The target is an LTXXQ motif family protein from Noviherbaspirillum humi.

Target sequence: MHPVFRALHVSDMQREQIQNIGRNQAARLNDLYRTLASAKTALAALTRNGQFHDTQAKPHTDRLGAAMAEIALVRARSESEVIALLTPQQRQRLDQLRRQGTLDPATSIE

Starting minibinder: MSFFDEILIKEMLKDDSDAVVILYSNGKAYRITASDMDKVDFSKVLRNADDFFIVPVDDEDDVEDYIEPYSPYLFKR

Co-folded model of the target and the binder:
Amino acid sequence: MHPVFRALHVSDMQREQIQNIGRNQAARLNDLYRTLASAKTALAALTRNGQFHDTQAKPHTDRLGAAMAEIALVRARSESEVIALLTPQQRQRLDQLRRQGTLDPATSIE
Amino acid sequence: MSFFDEILIKEMLKDDSDAVVILYSNGKAYRITASDMDKVDFSKVLRNADDFFIVPVDDEDDVEDYIEPYSPYLFKR
């Protein structure tokens, strides 16, 4: 069990729903990250050969930007769906844990 | 980064052909493969992280200069 699930007292239904959101997006996100890596590799190749021109780079920068934007959207939407599954008390507790984790790496979750 | 990011990473790293690179604001990065996941304390790794990327294992040369794979702080005790 993930420690945050215990600290928030999430129900079995909430836990399964959160994990389903993650499972449902994993393949799409992997695909997007592979597109991002491929675009970066293609741009590096143009730079390495010394014949960089914007017209040759444009298709790769277009797909790089599109992949980055979609990754940001999918991750943000998915996290919003997760937060919507929580009660107000759980959200307040989650905010408390985030502040503690950001400021003190040794803080434990109970 | 959030606890949901850890869930996403674990779902995405079920494939041995991929690794996650964790990025920090000081310019450092850590690379974690599927085979390393049980050895790493993700609560420590993600606490101060800025972002993550999934990369194919074959692209290690592009990120290897920034990786510290053997930090004792990151491994479970």
């Amino acid at each position: 069990m993930h420690p945050v699930f215990r600290a928030l007292h999430v129900s079995d239904m909430q836990r399964e729903q959160i994990q389903n959101i993650g499972r449902n997006q994993a393949a799409r996100l992997n695909d997007l990250y592979r597109t991002l890596a491929s675009a970066k590799t293609a741009l590096a190749a143009l730079t390495r050969n010394g014949q960089f021109h914007d017209t040759q780079a444009k298709p790769h920068t277009d797909r790089l930007g599109a992949a980055m934007a979609e990754i940001a959207l999918v991750r943000a939407r998915s996290e919003s769906e997760v937060i919507a599954l929580l009660t107000p008390q759980q959200r307040q507790r989650l905010d408390q844990l985030r502040r503690q984790g950001t400021l003190d790496p040794a803080t434990s979750i109970e | 980064m959030s606890f949901f990011d850890e869930i996403l990473i674990k779902e995405m790293l079920k494939d041995d052909s991929d690794a996650v690179v964790i990025l920090y604001s000081n310019g450092k990065a850590y690379r974690i493969t599927a085979s390393d996941m049980d050895k790493v304390d993700f609560s420590k790794v993600l606490r101060n992280a800025d972002d993550f990327f999934i990369v194919p294992v074959d692209d290690e040369d592009d990120v290897e200069d920034y990786i510290e794979p053997y930090s004792p702080y990151l491994f479970k005790r």

Every structure and binding outcome here is computed; none comes from an experiment.

## Design 1

Here p.Asp59Tyr/p.Asp62Glu is examined. In binder helix 4, Asp59 only grazes target Ala37 and Thr41, and Asp62 has no steady partner. Predicted binding is enhanced, and both mutations are kept.

The pose shifts: Tyr59 lies against target Ala37, Ser38 and Thr41, while Glu62 meets Thr41 and forms a salt bridge with target Arg48. Binder Asp15 also gains a hydrogen bond to target Asn30. Both larger side chains probably span gaps that aspartate cannot, though neither is tested alone.

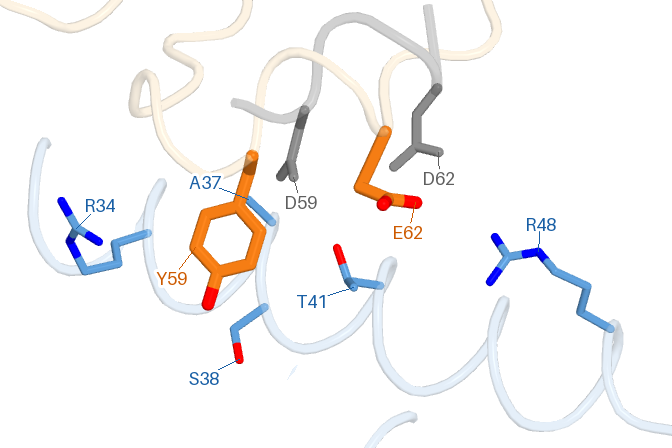
The p.Asp59Tyr/p.Asp62Glu sites, with old side chains gray, new ones orange, and target residues, including Ala37, Ser38, Thr41 and Arg48, blue. These views use one predicted model apiece and draw its polar contacts as dashes; the text follows the consensus of the predictions, so the two can differ.

## Design 2

The mutation p.Asp15Asn alters a helix 1 residue that touches target Ala26 and Ala27 and hydrogen-bonds to Asn30. By the model's reckoning, the variant binds about as well as the best design so far, and Asp15 stays.

Asparagine keeps all these contacts, suggesting that the charge is dispensable.

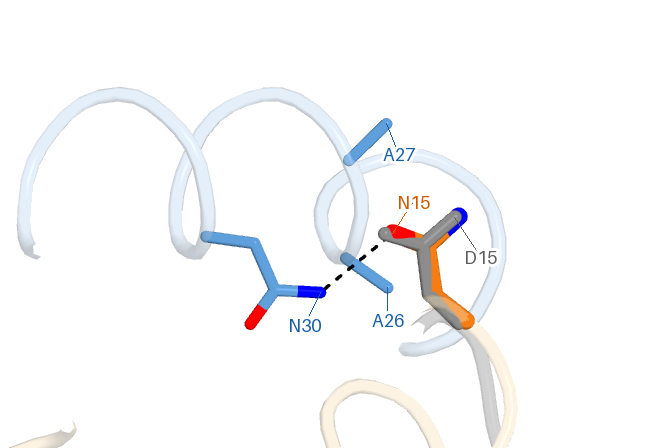
The p.Asp15Asn site beside target Ala26, Ala27 and Asn30.

## Design 3

In p.Lys10Phe/p.Asp15Ser/p.Tyr59Phe, the outgoing Lys10 has no steady contact, Asp15 meets target Ala26, Ala27 and Asn30, and Tyr59 covers target Ala37, Ser38 and Thr41. Following these mutations, the target is predicted to be bound far less well.

Phe10 finds no partner, Ser15 merely brushes target Ala26, and Phe59 retains only target Ala37. The shorter serine or the missing tyrosine hydroxyl could be responsible.

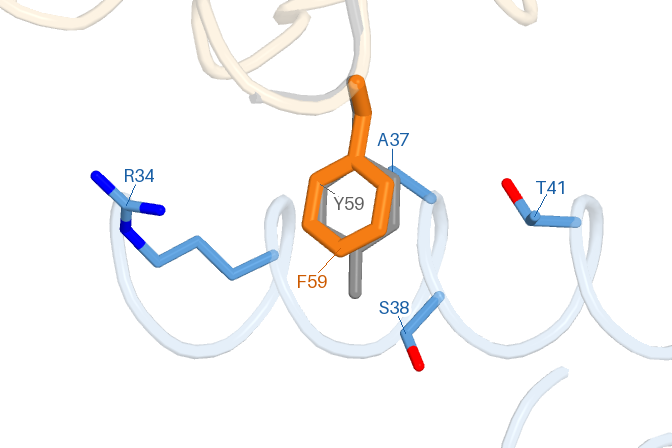
The p.Tyr59Phe site with target Ala37, Ser38 and Thr41.

## Design 4

The pair p.Leu8Phe/p.Met12Gln changes helix 1, where Leu8 rests on target Leu29, and Met12 on target Ala26, Leu29, Asn30 and Tyr33. The mutant is expected to bind far less avidly than the best design so far.

No reliable pose emerges. Added bulk at position 8 or polarity at 12 may disrupt this largely hydrophobic patch.

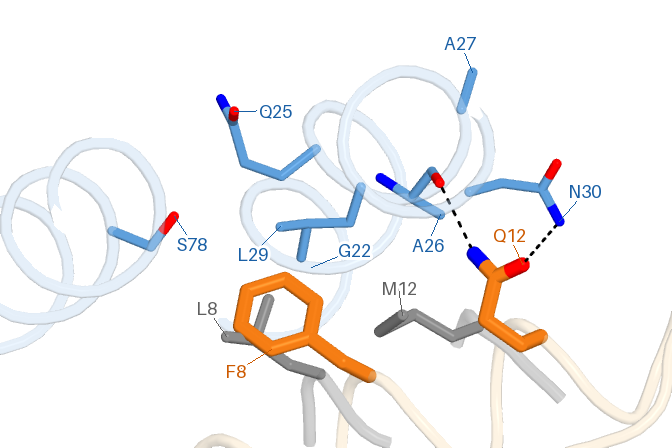
The p.Leu8Phe/p.Met12Gln sites near target Gly22, Ala26, Leu29 and Asn30.

## Design 5

Here p.Leu8Glu/p.Met12Leu/p.Asp15Glu is examined, replacing residues that line the target helix from Ala26 to Tyr33. Predicted binding is greatly diminished.

The binder cannot be placed with confidence. A carboxylate against target Leu29 is a plausible cause, but the other mutations may contribute.

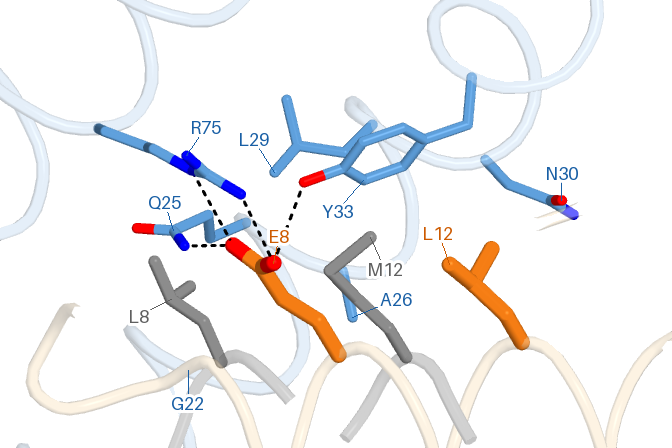
The p.Leu8Glu/p.Met12Leu sites near target Ala26, Leu29, Tyr33 and Arg75.

## Design 6

With p.Arg47Lys/p.Phe52Leu, the binder gives up Arg47, which lacks a steady partner, and strand 3's Phe52, which lies against target Tyr33 and Arg75. The model rates this variant a much weaker binder than the best design so far.

Lys47 grazes target Glu110, and Leu52 keeps only target Tyr33. The pose shifts, and Glu62 loses target Arg48. Spanning the target's Tyr33 and Arg75 may require an aromatic ring.

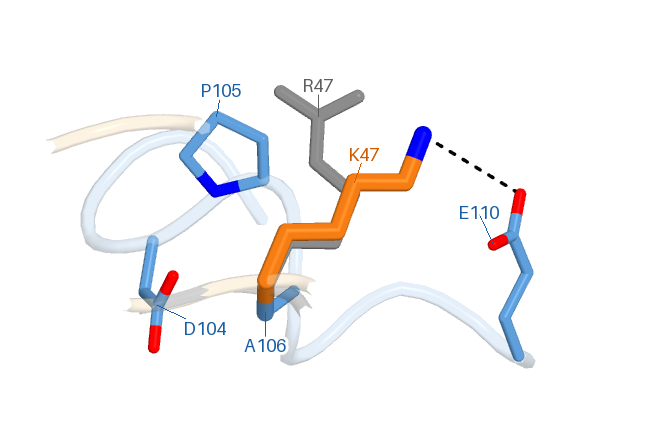
The p.Arg47Lys site near target Asp104 and Glu110, with the old binder overlaid on the new pose.

## Design 7

Before p.Glu11Gln/p.Phe52Tyr/p.Tyr59Trp, Glu11 touches target Gly22 and pairs with Arg23, Phe52 meets target Tyr33 and Arg75, and Tyr59 covers target Ala37, Ser38 and Thr41. Following the change, modelled binding is worse.

Gln11 adds target Ala26 but loses the salt bridge, Tyr52 keeps its partners, and Trp59 only skims the surface. Binder Asp15 and Asp58 lose their bonds to target Asn30 and Arg34. Lost polar contacts or an ill-fitting tryptophan could explain the decline.

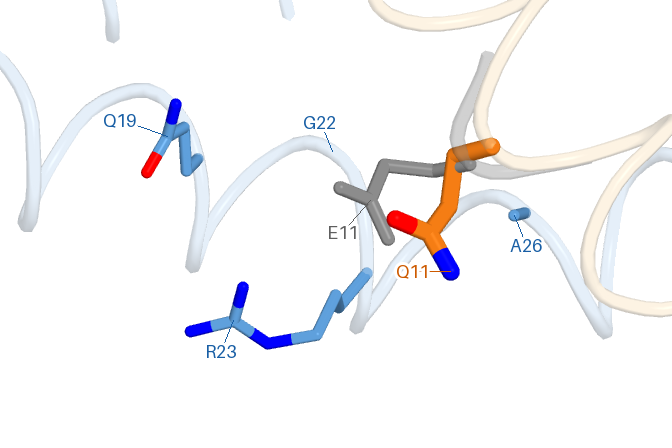
The p.Glu11Gln site facing target Gly22, Arg23 and Ala26.

## Design 8

The mutation p.Leu46Val shortens a helix 3 residue with no lasting target contact. The mutant is expected to bind more avidly than the best design so far, and is carried forward.

Val46 has no steady partner either, so contacts do not explain the gain.

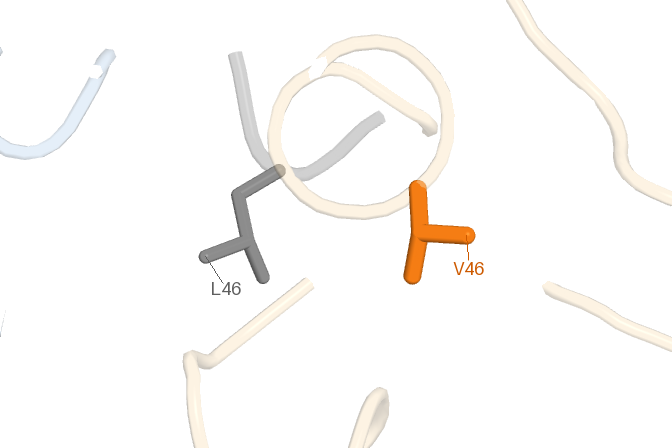
The p.Leu46Val site, with the old binder overlaid on the new pose and no target residue near enough to draw.

## Design 9

Here p.Met12His is examined. Met12 nestles among target Ala26, Leu29, Asn30 and Tyr33, with a backbone hydrogen bond to Asn30. Computed binding is sharply diminished.

His12 touches only target Ala26 and Asn30, while binder Glu11 and Asp15 lose their bonds to target Arg23 and Asn30. A rigid, polar ring apparently cannot follow flexible methionine toward Leu29 and Tyr33.

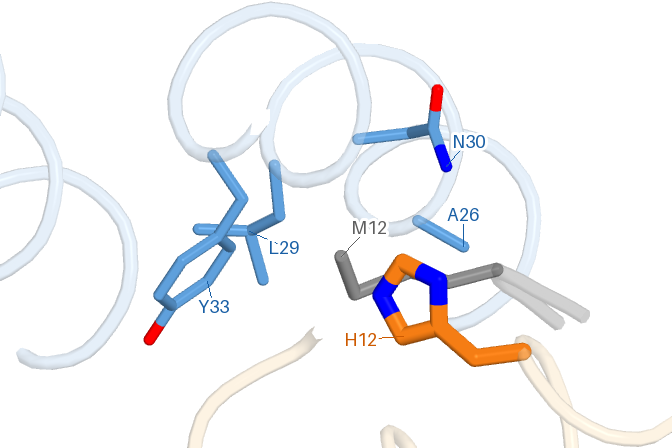
The p.Met12His site among target Ala26, Leu29, Asn30 and Tyr33.

## Design 10

The pair p.Phe4Leu/p.Glu62His replaces Phe4, which spans target Ile18, Ile21, Gly22, Ser78, Glu79 and Val82, and Glu62, now touching only target Thr41. By the model's reckoning, this is a far weaker binder.

Leu4 retains target Ser78, Glu79 and Val82, His62 keeps target Thr41, and binder Ser2 loses its hydrogen bond to target Glu79. Reduced packing may matter, as may removing an acid near target Arg48.

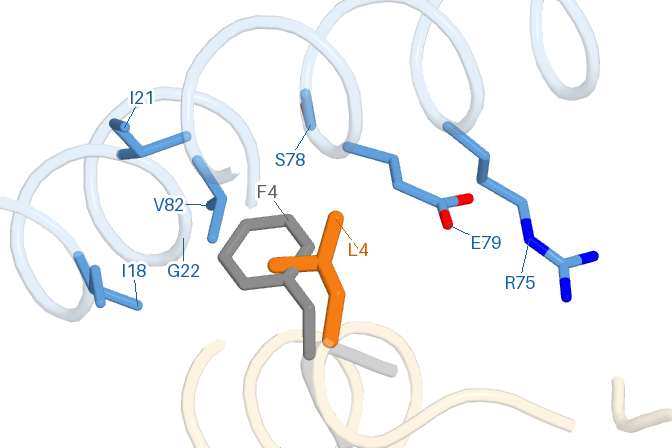
The p.Phe4Leu site with target Ile18, Ile21, Ser78, Glu79 and Val82.

## Design 11

In p.Phe53Leu/p.Ile54Phe/p.Tyr59Leu, the original Phe53 touches target Tyr33 and Leu36, Ile54 shares Tyr33, and Tyr59 covers target Ala37, Ser38 and Thr41. After these mutations, the target is predicted to be bound less well.

Leu53 keeps its partners and Phe54 adds target Asn30, but Leu59 misses target Thr41. Binder Asp5 also approaches the like-charged target Glu79. Either of the latter changes could be costly.

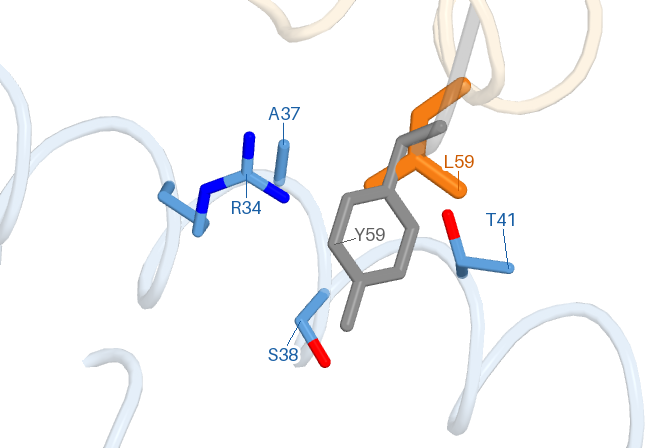
The p.Tyr59Leu site beside target Ala37, Ser38 and Thr41.

## Design 12

The set p.Phe4Val/p.Phe52Tyr/p.Asp58Glu alters Phe4, lying between the target's Ile18 and Val82 helices, Phe52, against target Tyr33 and Arg75, and Asp58, paired with target Arg34. This mutant is expected to bind more avidly than the best design so far, and replaces it.

Val4 keeps only target Ser78, Glu79 and Val82, while Tyr52 and Glu58 preserve the earlier contacts. Binder Leu8 gains target Arg75 and Ser78, and binder Asp16 pairs with target Arg34, perhaps outweighing the bonds that binder Ser2 and Glu11 lose. No single mutation can be credited. Since Val4 has the same partners as Leu4, reduced packing alone seems unlikely to explain design 10.

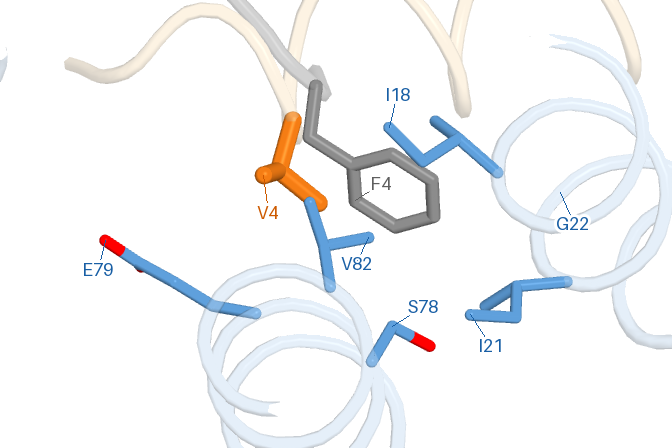
The p.Phe4Val site with target Ile18, Ile21, Ser78, Glu79 and Val82.

## Design 13

Here p.Asp15Gln/p.Leu74Tyr is examined. Asp15 contacts target Ala26, Ala27 and Asn30, whereas loop residue Leu74 has no steady partner. Predicted binding is diminished.

Gln15 hydrogen-bonds instead to the target backbone at Arg23 and Ala27, and Tyr74 stays unengaged. The longer side chain probably trades away a better fit at Asn30.

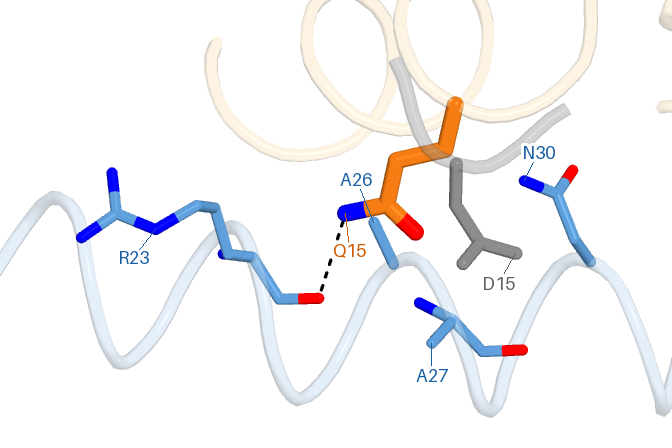
The p.Asp15Gln site near target Arg23, Ala27 and Asn30.

## Design 14

Before p.Val4Phe/p.Arg47Lys/p.Tyr59Leu, Val4 touches target Ser78, Glu79 and Val82, Arg47 is unengaged, and Tyr59 covers target Ala37, Ser38 and Thr41. The model judges the variant a weaker binder than the best design so far.

Phe4 regains its broad footprint and Lys47 bonds to the backbone of target Gly101. However, Leu59 keeps only target Ala37, and binder Leu8 leaves target Arg75 and Ser78. These losses may outweigh the gains.

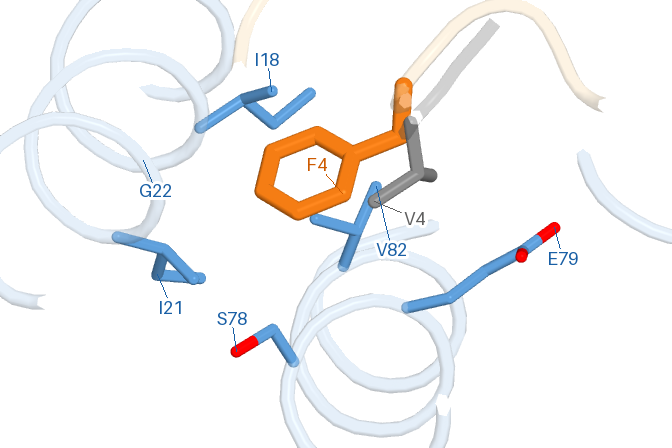
The p.Val4Phe site with target Ile18, Ile21, Ser78 and Val82.

## Design 15

The set p.Glu6Asn/p.Asp15His/p.Phe53Tyr replaces Glu6 and Asp15, hydrogen-bonded to target His2 and Asn30 respectively, and Phe53, resting on target Tyr33 and Leu36. Following these mutations, computed binding is worse.

His15 preserves the old contacts and Tyr53 adds target Lys40. The shorter Asn6 still touches target His2 but loses the hydrogen bond, a possible cause.

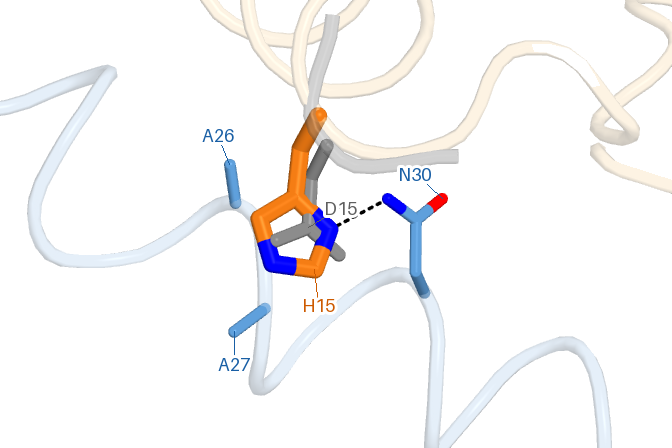
The p.Asp15His site beside target Ala26, Ala27 and Asn30.

## Design 16

The mutation p.Ser2Tyr enlarges a loop residue that lightly touches target Glu79. The mutant is expected to bind far less avidly than the best design so far.

Tyr2 lies against target Arg75, Ala76 and Glu79, but binder Glu6 and Met12 lose their hydrogen bonds to target His2 and Asn30. The ring may nudge helix 1 out of its seat.

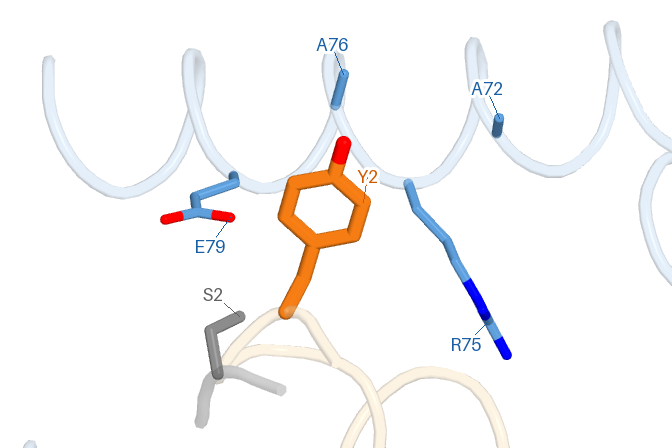
The p.Ser2Tyr site with target Arg75, Ala76 and Glu79.

## Overall result

Design 12 is the overall best, carrying p.Phe4Val/p.Leu46Val/p.Phe52Tyr/p.Asp58Glu/p.Asp59Tyr/p.Asp62Glu. Its interface is confidently modelled, and its predicted binding is far better than the starting design's.

Final sequence: MSFVDEILIKEMLKDDSDAVVILYSNGKAYRITASDMDKVDFSKVVRNADDYFIVPVEYEDEVEDYIEPYSPYLFKR

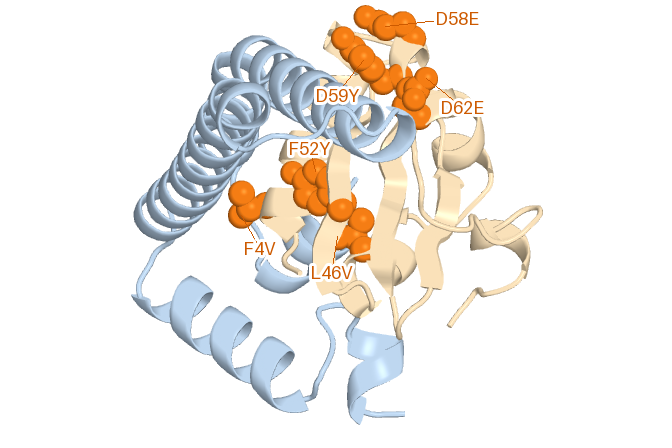
The final complex, target pale blue and binder pale orange, with mutated side chains as orange spheres.

## What the predictions favor

In binder helix 1, the predictions favor hydrophobic packing: Phe3 (never varied) against target Phe5 and Val82, Leu8 against target Leu29, and especially flexible Met12 reaching target Tyr33. Valine suffices at position 4 alongside Tyr52 and Glu58. Position 15 suits aspartate or asparagine bonded to target Asn30. Further along, the favored designs have an aromatic residue at 52 against target Tyr33 and Arg75, tyrosine at 59, and valine at 46, off the interface. Binder acids complement target His2, Arg34, Arg48 and Arg75.

The clearest things to avoid are histidine at 12 and tyrosine at 2. Replacing Leu8 or Tyr59, or losing the ring at 52, also accompanies weaker predicted binding, though these are tested only in combination with other mutations.